# Mutating a nanobody against an ESAT-6-like protein

A phenylalanine stands out near the C-terminus of our target, an ESAT-6-like protein from Nocardia. It is the only aromatic residue in a mostly helical site rich in charged and polar side chains.

Target sequence: MGEVEGDAAESSDSGGVVEVAPDAVRAVARLISQAGTELRSALESVSGEVKSLLESGWSGPAATRFTRGWTETRDSGAEILSALTDLAEALRRAAGVYESTEDTSTTQFNSLKL

Starting nanobody: EVQLVESGGGLVRAGGSLRLSCAASLRSDSFSILLFGWFRQDPGKEREFVAAISRNGRRTSYPDSVKGRFTISKDNARNAVYLQMNNLKPEDTAVYYCAVRAIDLESLERHIYWGQGTQVTVSS

Structure prediction before any mutation:
């Protein structure tokens, strides 16, 4: 089995924890990005079906309630997409060992999640 | 993109209260709002985070400088967000900006959109 050379180079201060290969971390980041792509595609597909349904002439209180519910569902999906993007970026940063510079105020605002 | 309209600024005595309002409107079906918030900025200083509320209204965040005095809230029926500011101090004097973080579902890019700001002045 080939050794993962990045483990030793990237974990100079491990504190007794298990070192994780950069390739393994990047693989998980890729899977999370793939999950995001699939979610976006599903939201787009359902959006198209909903648009067709509403353009078919369906109207009235039930159609209004449905539209409100669908809007909430799409917006919740967007929150999940944003969280998956954050998670994938965090994993890629860990594998690449770099820091981003952001002011404290923007960081505090952006850190509020679901 | 997102458009923001702020209101409610003004002059108030120390110890007083003000309520800021912000209405957000989306210009495209591809945008979804993630967060609402308020920032403030003194002349010559960096912009300071003041409050945030999640899209569903269930989570909020404040820095220590305003915690317990300021409350962010949402009115889902009016698509509006508010900042209730109580026990105001002269150091709260600033231009207050409504902010929204939104995601474009077509590109997955996320951006912060800003209002034009409203002046709050707290006199001794």
């Amino acid at each position: 089995m080939g050794e993962v050379e990045g483990d030793a180079a990237e974990s100079s201060d491990s504190g007794g924890v298990v070192e994780v290969a950069p390739d393994a971390v990047r693989a998980v980041a890729r899977l999370i990005s793939q999950a995001g792509t699939e979610l976006r595609s599903a939201l787009e597909s359902v959006s198209g079906e909903v648009k067709s349904l509403l353009e078919s002439g369906w109207s009235g209180p039930a159609a209004t309630r449905f539209t409100r519910g669908w809007t909430e569902t799409r917006d919740s999906g967007a929150e999940i997409l944003s969280a998956l993007t954050d998670l994938a970026e965090a994993l890629r940063r860990a594998a690449g060992v770099y820091e981003s510079t952001e002011d404290t105020s923007t960081t505090q605002f952006n850190s509020l999640k679901l | 993109e997102v458009q923001l309209v702020e209101s409610g600024g003004g002059l108030v005595r120390a110890g007083g209260s003000l309520r800021l309002s912000c209405a957000a409107s989306l210009r495209s079906d591809s945008f979804s709002i993630l967060l609402f918030g308020w920032f403030r900025q003194d002349p010559g200083k960096e912009r300071e985070f003041v409050a945030a509320i999640s899209r569903n209204g269930r989570r909020t965040s404040y820095p220590d400088s305003v915690k317990g005095r300021f409350t962010i809230s949402k009115d889902n029926a009016r698509n509006a967000v508010y900042l209730q500011m109580n026990n105001l101090k002269p150091e709260d004097t600033a231009v207050y900006y409504c902010a929204v973080r939104a995601i474009d579902l077509e590109s997955l890019e996320r951006h912060i959109y800003w209002g034009q700001g409203t002046q709050v002045t707290v006199s001794s």

Numbering runs sequentially along each chain rather than by an antibody scheme, and mutations always belong to the binder. All structures and binding changes here are a computer model's predictions, not measurements.

That phenylalanine, target F109, initially meets the binder's L35, F39, F49, A52, R101 and I112. Elsewhere, the binder's CDR1 and CDR2 loops face target D75 and E79, while CDR3 reaches target R40, L81 and D86. Each mutant is built on, and compared with, the best design so far, which we call the working design.

## R55Y and R101L

In CDR2, R55 forms salt bridges with target E72 and E79, packs against D75 and hydrogen-bonds to S76. In CDR3, R101 lies against target F109 and N110. This mutant comes out far behind in the prediction, with no reliable placement on the target. Removing two positive charges beside an acidic surface may be costly, but we cannot separate the mutations.

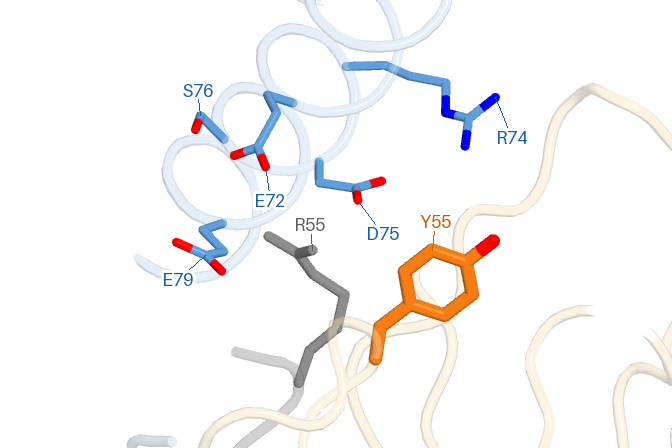
R55Y near target E72, D75, S76 and E79, with the old side chain gray, the new one orange and target residues blue. In every panel, a dashed line is a polar contact in that particular model; the discussion ignores those that don't recur across predictions.

## R55S

Now R55 alone changes, putting a small polar residue in place of its contacts with target E72, D75, S76 and E79. The prediction comes out about level. Serine only grazes D75 and E79, so the arginine's salt bridges seem dispensable, perhaps because water competes for them. We keep the starting design.

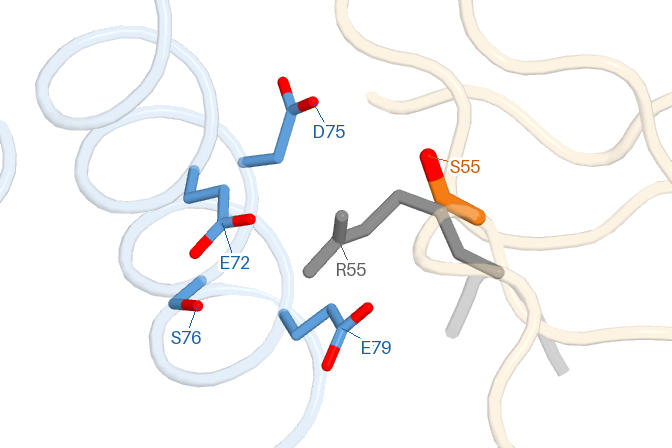
R55S beside target E72, D75, S76 and E79.

## D29R and R59L

D29 in CDR1 makes a backbone hydrogen bond to target R74, and R59 in CDR2 packs against target L114 and bonds to its backbone. The pair falls far behind in the prediction, and the model finds no convincing complex. An arginine near R74 could be repelled, and leucine has no side-chain hydrogen-bond donor; either might matter.

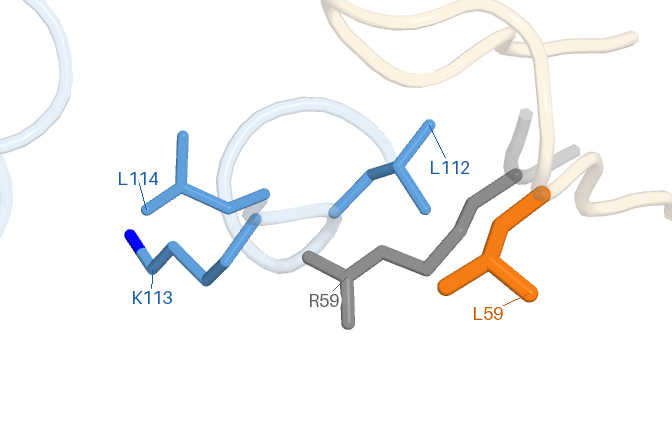
R59L, laid onto the earlier pose, near target L112, K113 and L114.

## L108Y

L108 in CDR3 rests on target R40 and L81. With tyrosine here, the mutant comes out ahead in the prediction and becomes the working design. The ring keeps those contacts and adds target L43 and E44, probably by covering more of their nonpolar carbons. Binder R101 also gains a salt bridge to target D86.

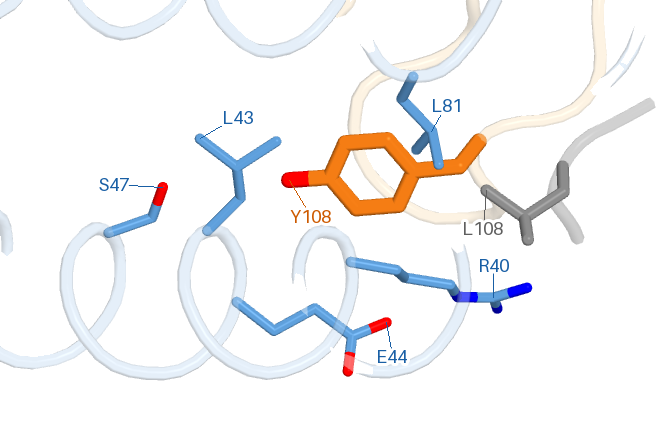
L108Y among target R40, L43, E44, S47 and L81.

## S32L

S32 in CDR1 hydrogen-bonds to target D75. Leucine moves the design ahead in the prediction, and we carry it forward. It packs against D75 instead, suggesting that surface contact is worth more here than serine's hydrogen bond, even beside an acid.

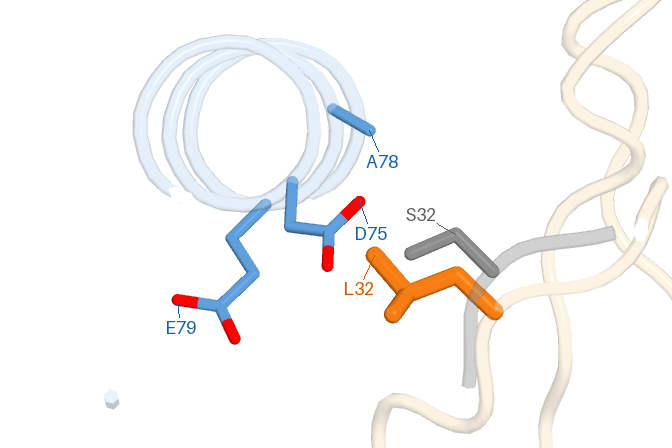
S32L near target D75, A78 and E79.

## G37Y and R110N

G37 in CDR1 is only just in reach of target F109. R110 in CDR3 hydrogen-bonds to target S82, packs against S82 and T85, and forms a salt bridge with D86. The prediction puts this mutant far behind. The binder shifts, Y37 merely brushes target L112, and N110 retains only a hydrogen bond to S82. Lost reach and charge at 110 could explain it, as could crowding at 37.

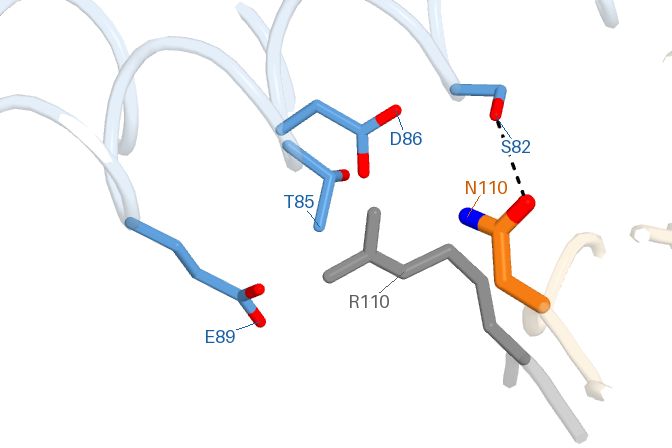
R110N beside target S82, T85, D86 and E89.

## Y108A

In the working design, Y108 spans target R40, L43, E44, A78 and L81. Alanine leaves the mutant far behind in the prediction, without a dependable binding pose. A methyl group cannot cover this patch, so the ring appears to anchor the interface.

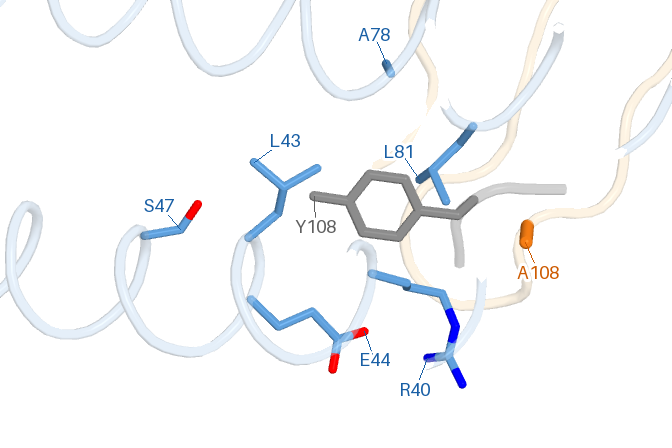
Y108A with target R40, L43, E44, S47, A78 and L81.

## R110P

This time R110, the partner of target S82, T85 and D86, changes by itself. The result lands far behind in the prediction. Proline makes no lasting contact with the target. The missing polar network is a likely cause, though proline may also distort CDR3.

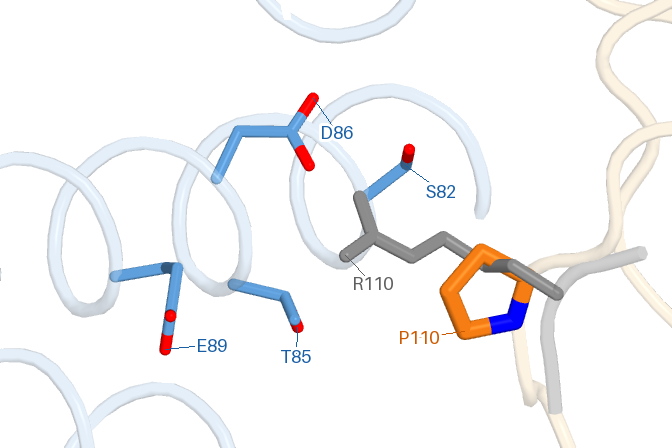
R110P near target S82, T85, D86 and E89.

## I53L and R55N

In CDR2, I53 scarcely meets target L112, while R55 now packs and pairs its charge with target E79. Predicted binding is essentially unchanged, so the working design stays. L53 remains peripheral and N55 hardly reaches E79, again suggesting that this salt bridge contributes little.

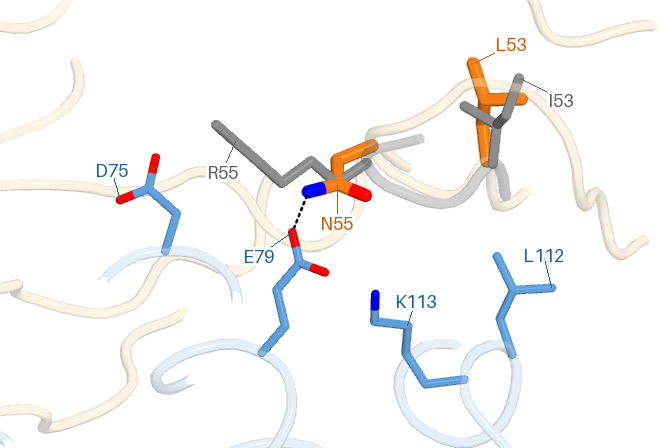
I53L and R55N with target D75, E79, L112 and K113.

## L32H and A52V

L32 lies against target D75, and A52 in CDR2 against target F109. The mutant draws roughly level in the prediction and is set aside. Histidine keeps D75 and adds packing and a hydrogen bond to target E79, while valine also reaches target L112. Binder R55 loses its salt bridge to E79. The extra contacts bring no evident net benefit.

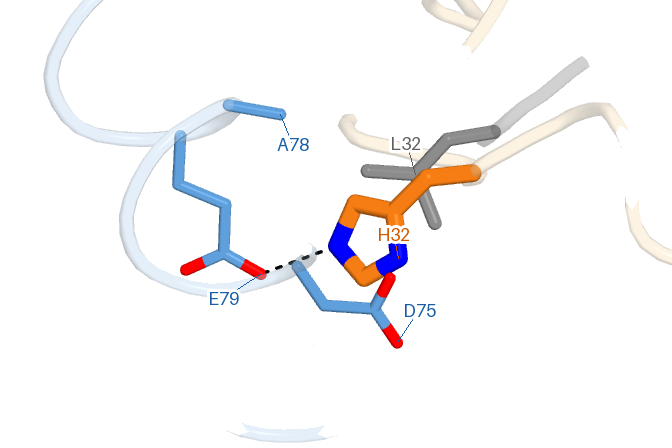
L32H beside target D75, A78 and E79.

## Y108L and R110K

Y108 covers the target patch around R40, L43 and L81, and R110 engages target S82, T85 and D86. Together these mutations come out behind in the prediction. Leucine gives up E44 and A78, whereas lysine preserves the D86 salt bridge and bonds to S82 and T85. The earlier comparison of leucine and tyrosine points to the lost ring, although lysine may share the cost.

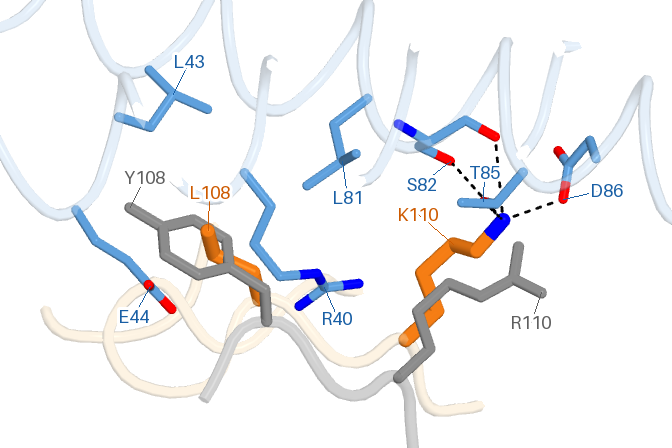
Y108L and R110K with target R40, L43, E44, L81, S82, T85 and D86.

## L32N and S61P

L32 packs against target D75, while S61 in CDR2 makes only glancing contact with target L112. In the prediction this pair trails far behind, and no trustworthy pose emerges. Asparagine may pack less well than leucine, or proline may disrupt the backbone at 61.

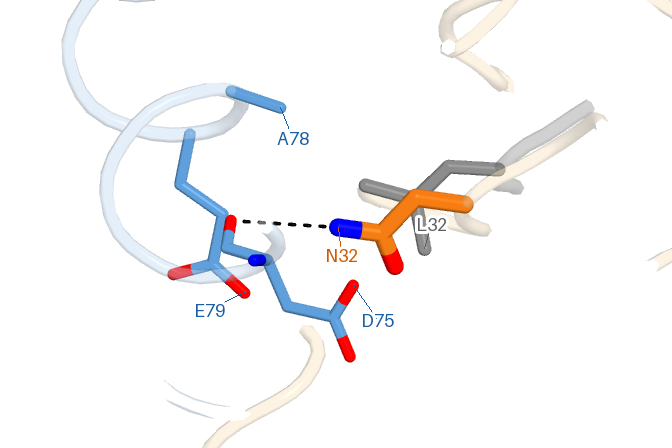
L32N near target D75, A78 and E79.

## S54R

S54 in CDR2 sits at the fringe of target L112. Arginine comes out about even in the prediction, and we do not keep it. It packs against target L114 and bonds to its backbone, but binder F49 leaves target F109 and binder R55 loses its salt bridge. Gains and losses may cancel.

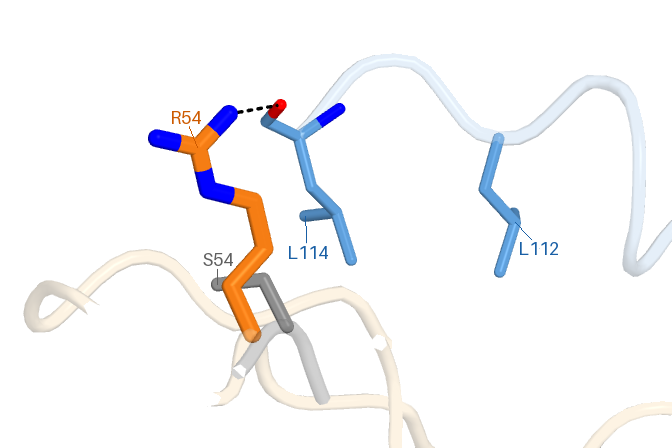
S54R beside target L112 and L114.

## G37I and I103L

G37 has little contact with target F109, and I103 in CDR3 rests on target A78. This mutant falls behind in the prediction. Isoleucine packs against target F109 and L112, and leucine keeps A78, but binder F49 loses F109. Crowding at 37 is possible, though the contacts do not settle the cause.

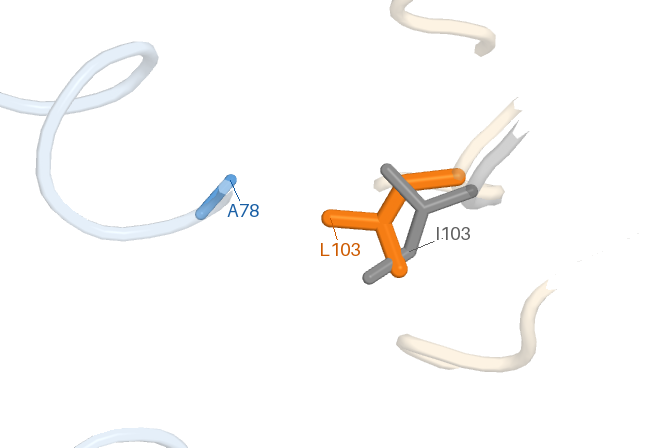
I103L next to target A78.

## I53A and Y108S

I53 lies at the edge of target L112, and Y108 spreads across target R40, L43, E44, A78 and L81. The mutant finishes far behind in the prediction, with no credible docked structure. As with alanine, a small residue at 108 probably leaves the patch uncovered. Trimming I53 might also loosen the nanobody's fold.

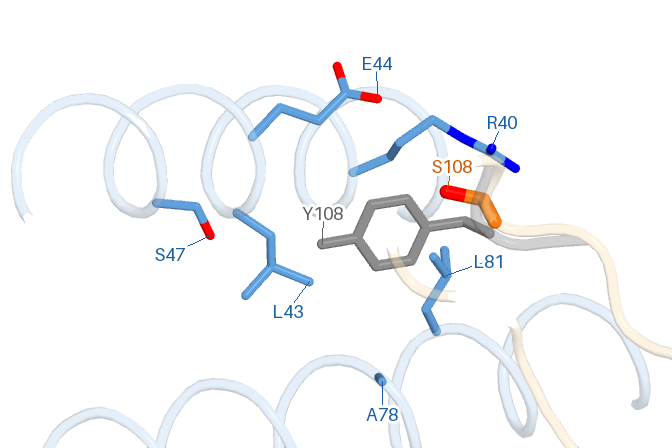
Y108S, laid onto the earlier pose, with target R40, L43, E44, S47, A78 and L81.

## R101Q and S107T

R101 now forms salt bridges with target D86 and E102, packs against F109 and N110, and hydrogen-bonds to N110. S107 in CDR3 makes a backbone hydrogen bond to target R40. The pair comes out ahead in the prediction and becomes the working design.

Glutamine stays on F109 and hydrogen-bonds to target S82, N110 and K113, while threonine only skims target R40 and E44. Binder R59 gains bonds to the backbone of target L112 and K113. A neutral amide may suit this mixed-charge neighborhood, but neither mutation is tested alone.

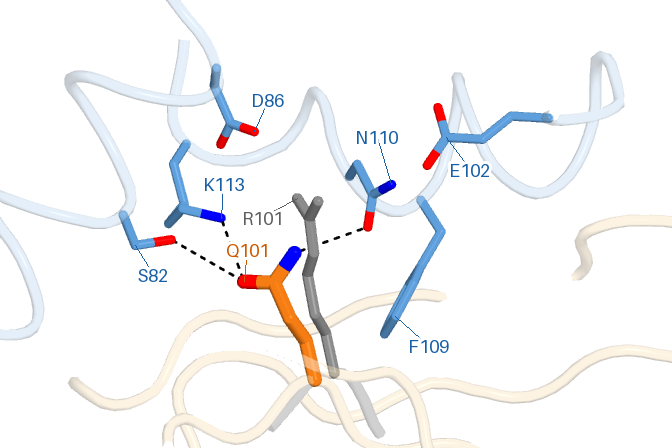
R101Q among target S82, D86, E102, F109, N110 and K113.

## Y108K

Y108 now contacts target R40, L43, E44, S47, R74 and A78, with a hydrogen bond to S47. Lysine drops the design far behind in the prediction, and its placement becomes uncertain. Length alone seems insufficient: lysine lacks a broad face and brings positive charge near two target arginines.

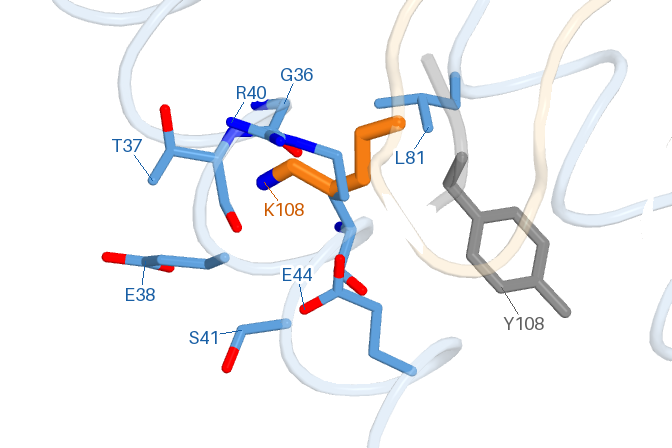
Y108K, laid onto the earlier pose, near target R40, S41, E44 and L81.

## S61W and T107K

S61 is barely within reach of target L112, and T107 of target R40 and E44. The prediction places this mutant ahead, so we keep both mutations. Tryptophan packs against target L112 and K113 and hydrogen-bonds to the L112 backbone, while lysine remains peripheral. Binder F49 also gains L112 as binder L35 loses it. The indole's new contacts are a plausible explanation, although lysine could help through its charge.

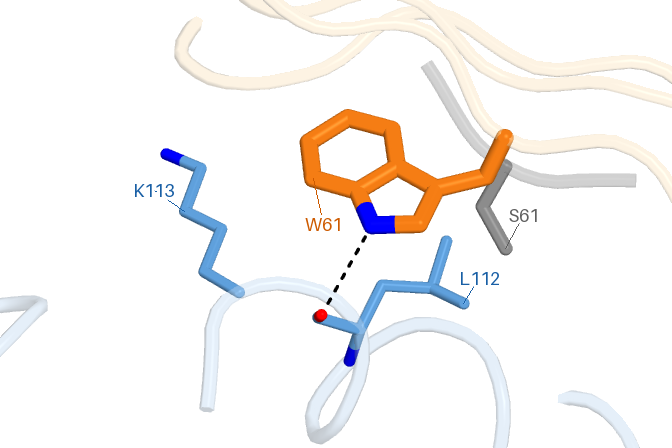
S61W beside target L112 and K113.

## L32P and L105R

L32 sits against target D75, and L105 in CDR3 against target R74. This combination comes out far behind in the prediction, and the model cannot place it with confidence. Proline may bend CDR1, and the new arginine may repel R74; their effects cannot be separated.

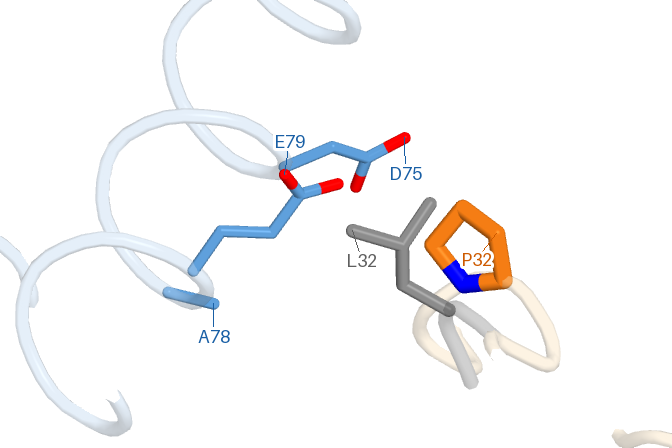
L32P near target D75, A78 and E79.

## What this target asks of a binder

The best design carries S32L, S61W, R101Q, S107K and L108Y, and comes out far ahead of the start in the prediction, with a confidently modelled interface.

Final sequence: EVQLVESGGGLVRAGGSLRLSCAASLRSDSFLILLFGWFRQDPGKEREFVAAISRNGRRTWYPDSVKGRFTISKDNARNAVYLQMNNLKPEDTAVYYCAVQAIDLEKYERHIYWGQGTQVTVSS

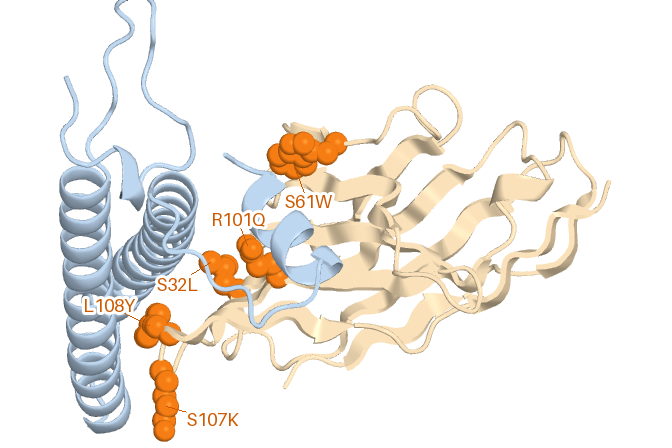
The final complex, with the target pale blue, the binder pale orange and side chains that differ from the start as orange spheres.

The predictions most clearly favor a broad aromatic side chain at binder position 108, where tyrosine covers target R40, L43, E44, S47 and R74. They also favor a long, positive residue at 110, facing target S82, T85 and D86. At 32, leucine is preferred to serine against target D75, and histidine appears tolerated.

Toward the target's C-terminus, binder L35, F39, A99, Q101 and I112 surround F109. Here the predictions favor a neutral amide at 101 and a large aromatic at 61 against target L112 and K113, though each arrives with a partner mutation. Positions 54 and 55 seem more permissive, and extra contacts alone do not guarantee a predicted gain.

The predictions argue against alanine or lysine at 108 and proline at 110. On weaker evidence from paired mutations, they also discourage serine at 108, bulk at 37, proline at 32 or 61, and new arginines near target R74.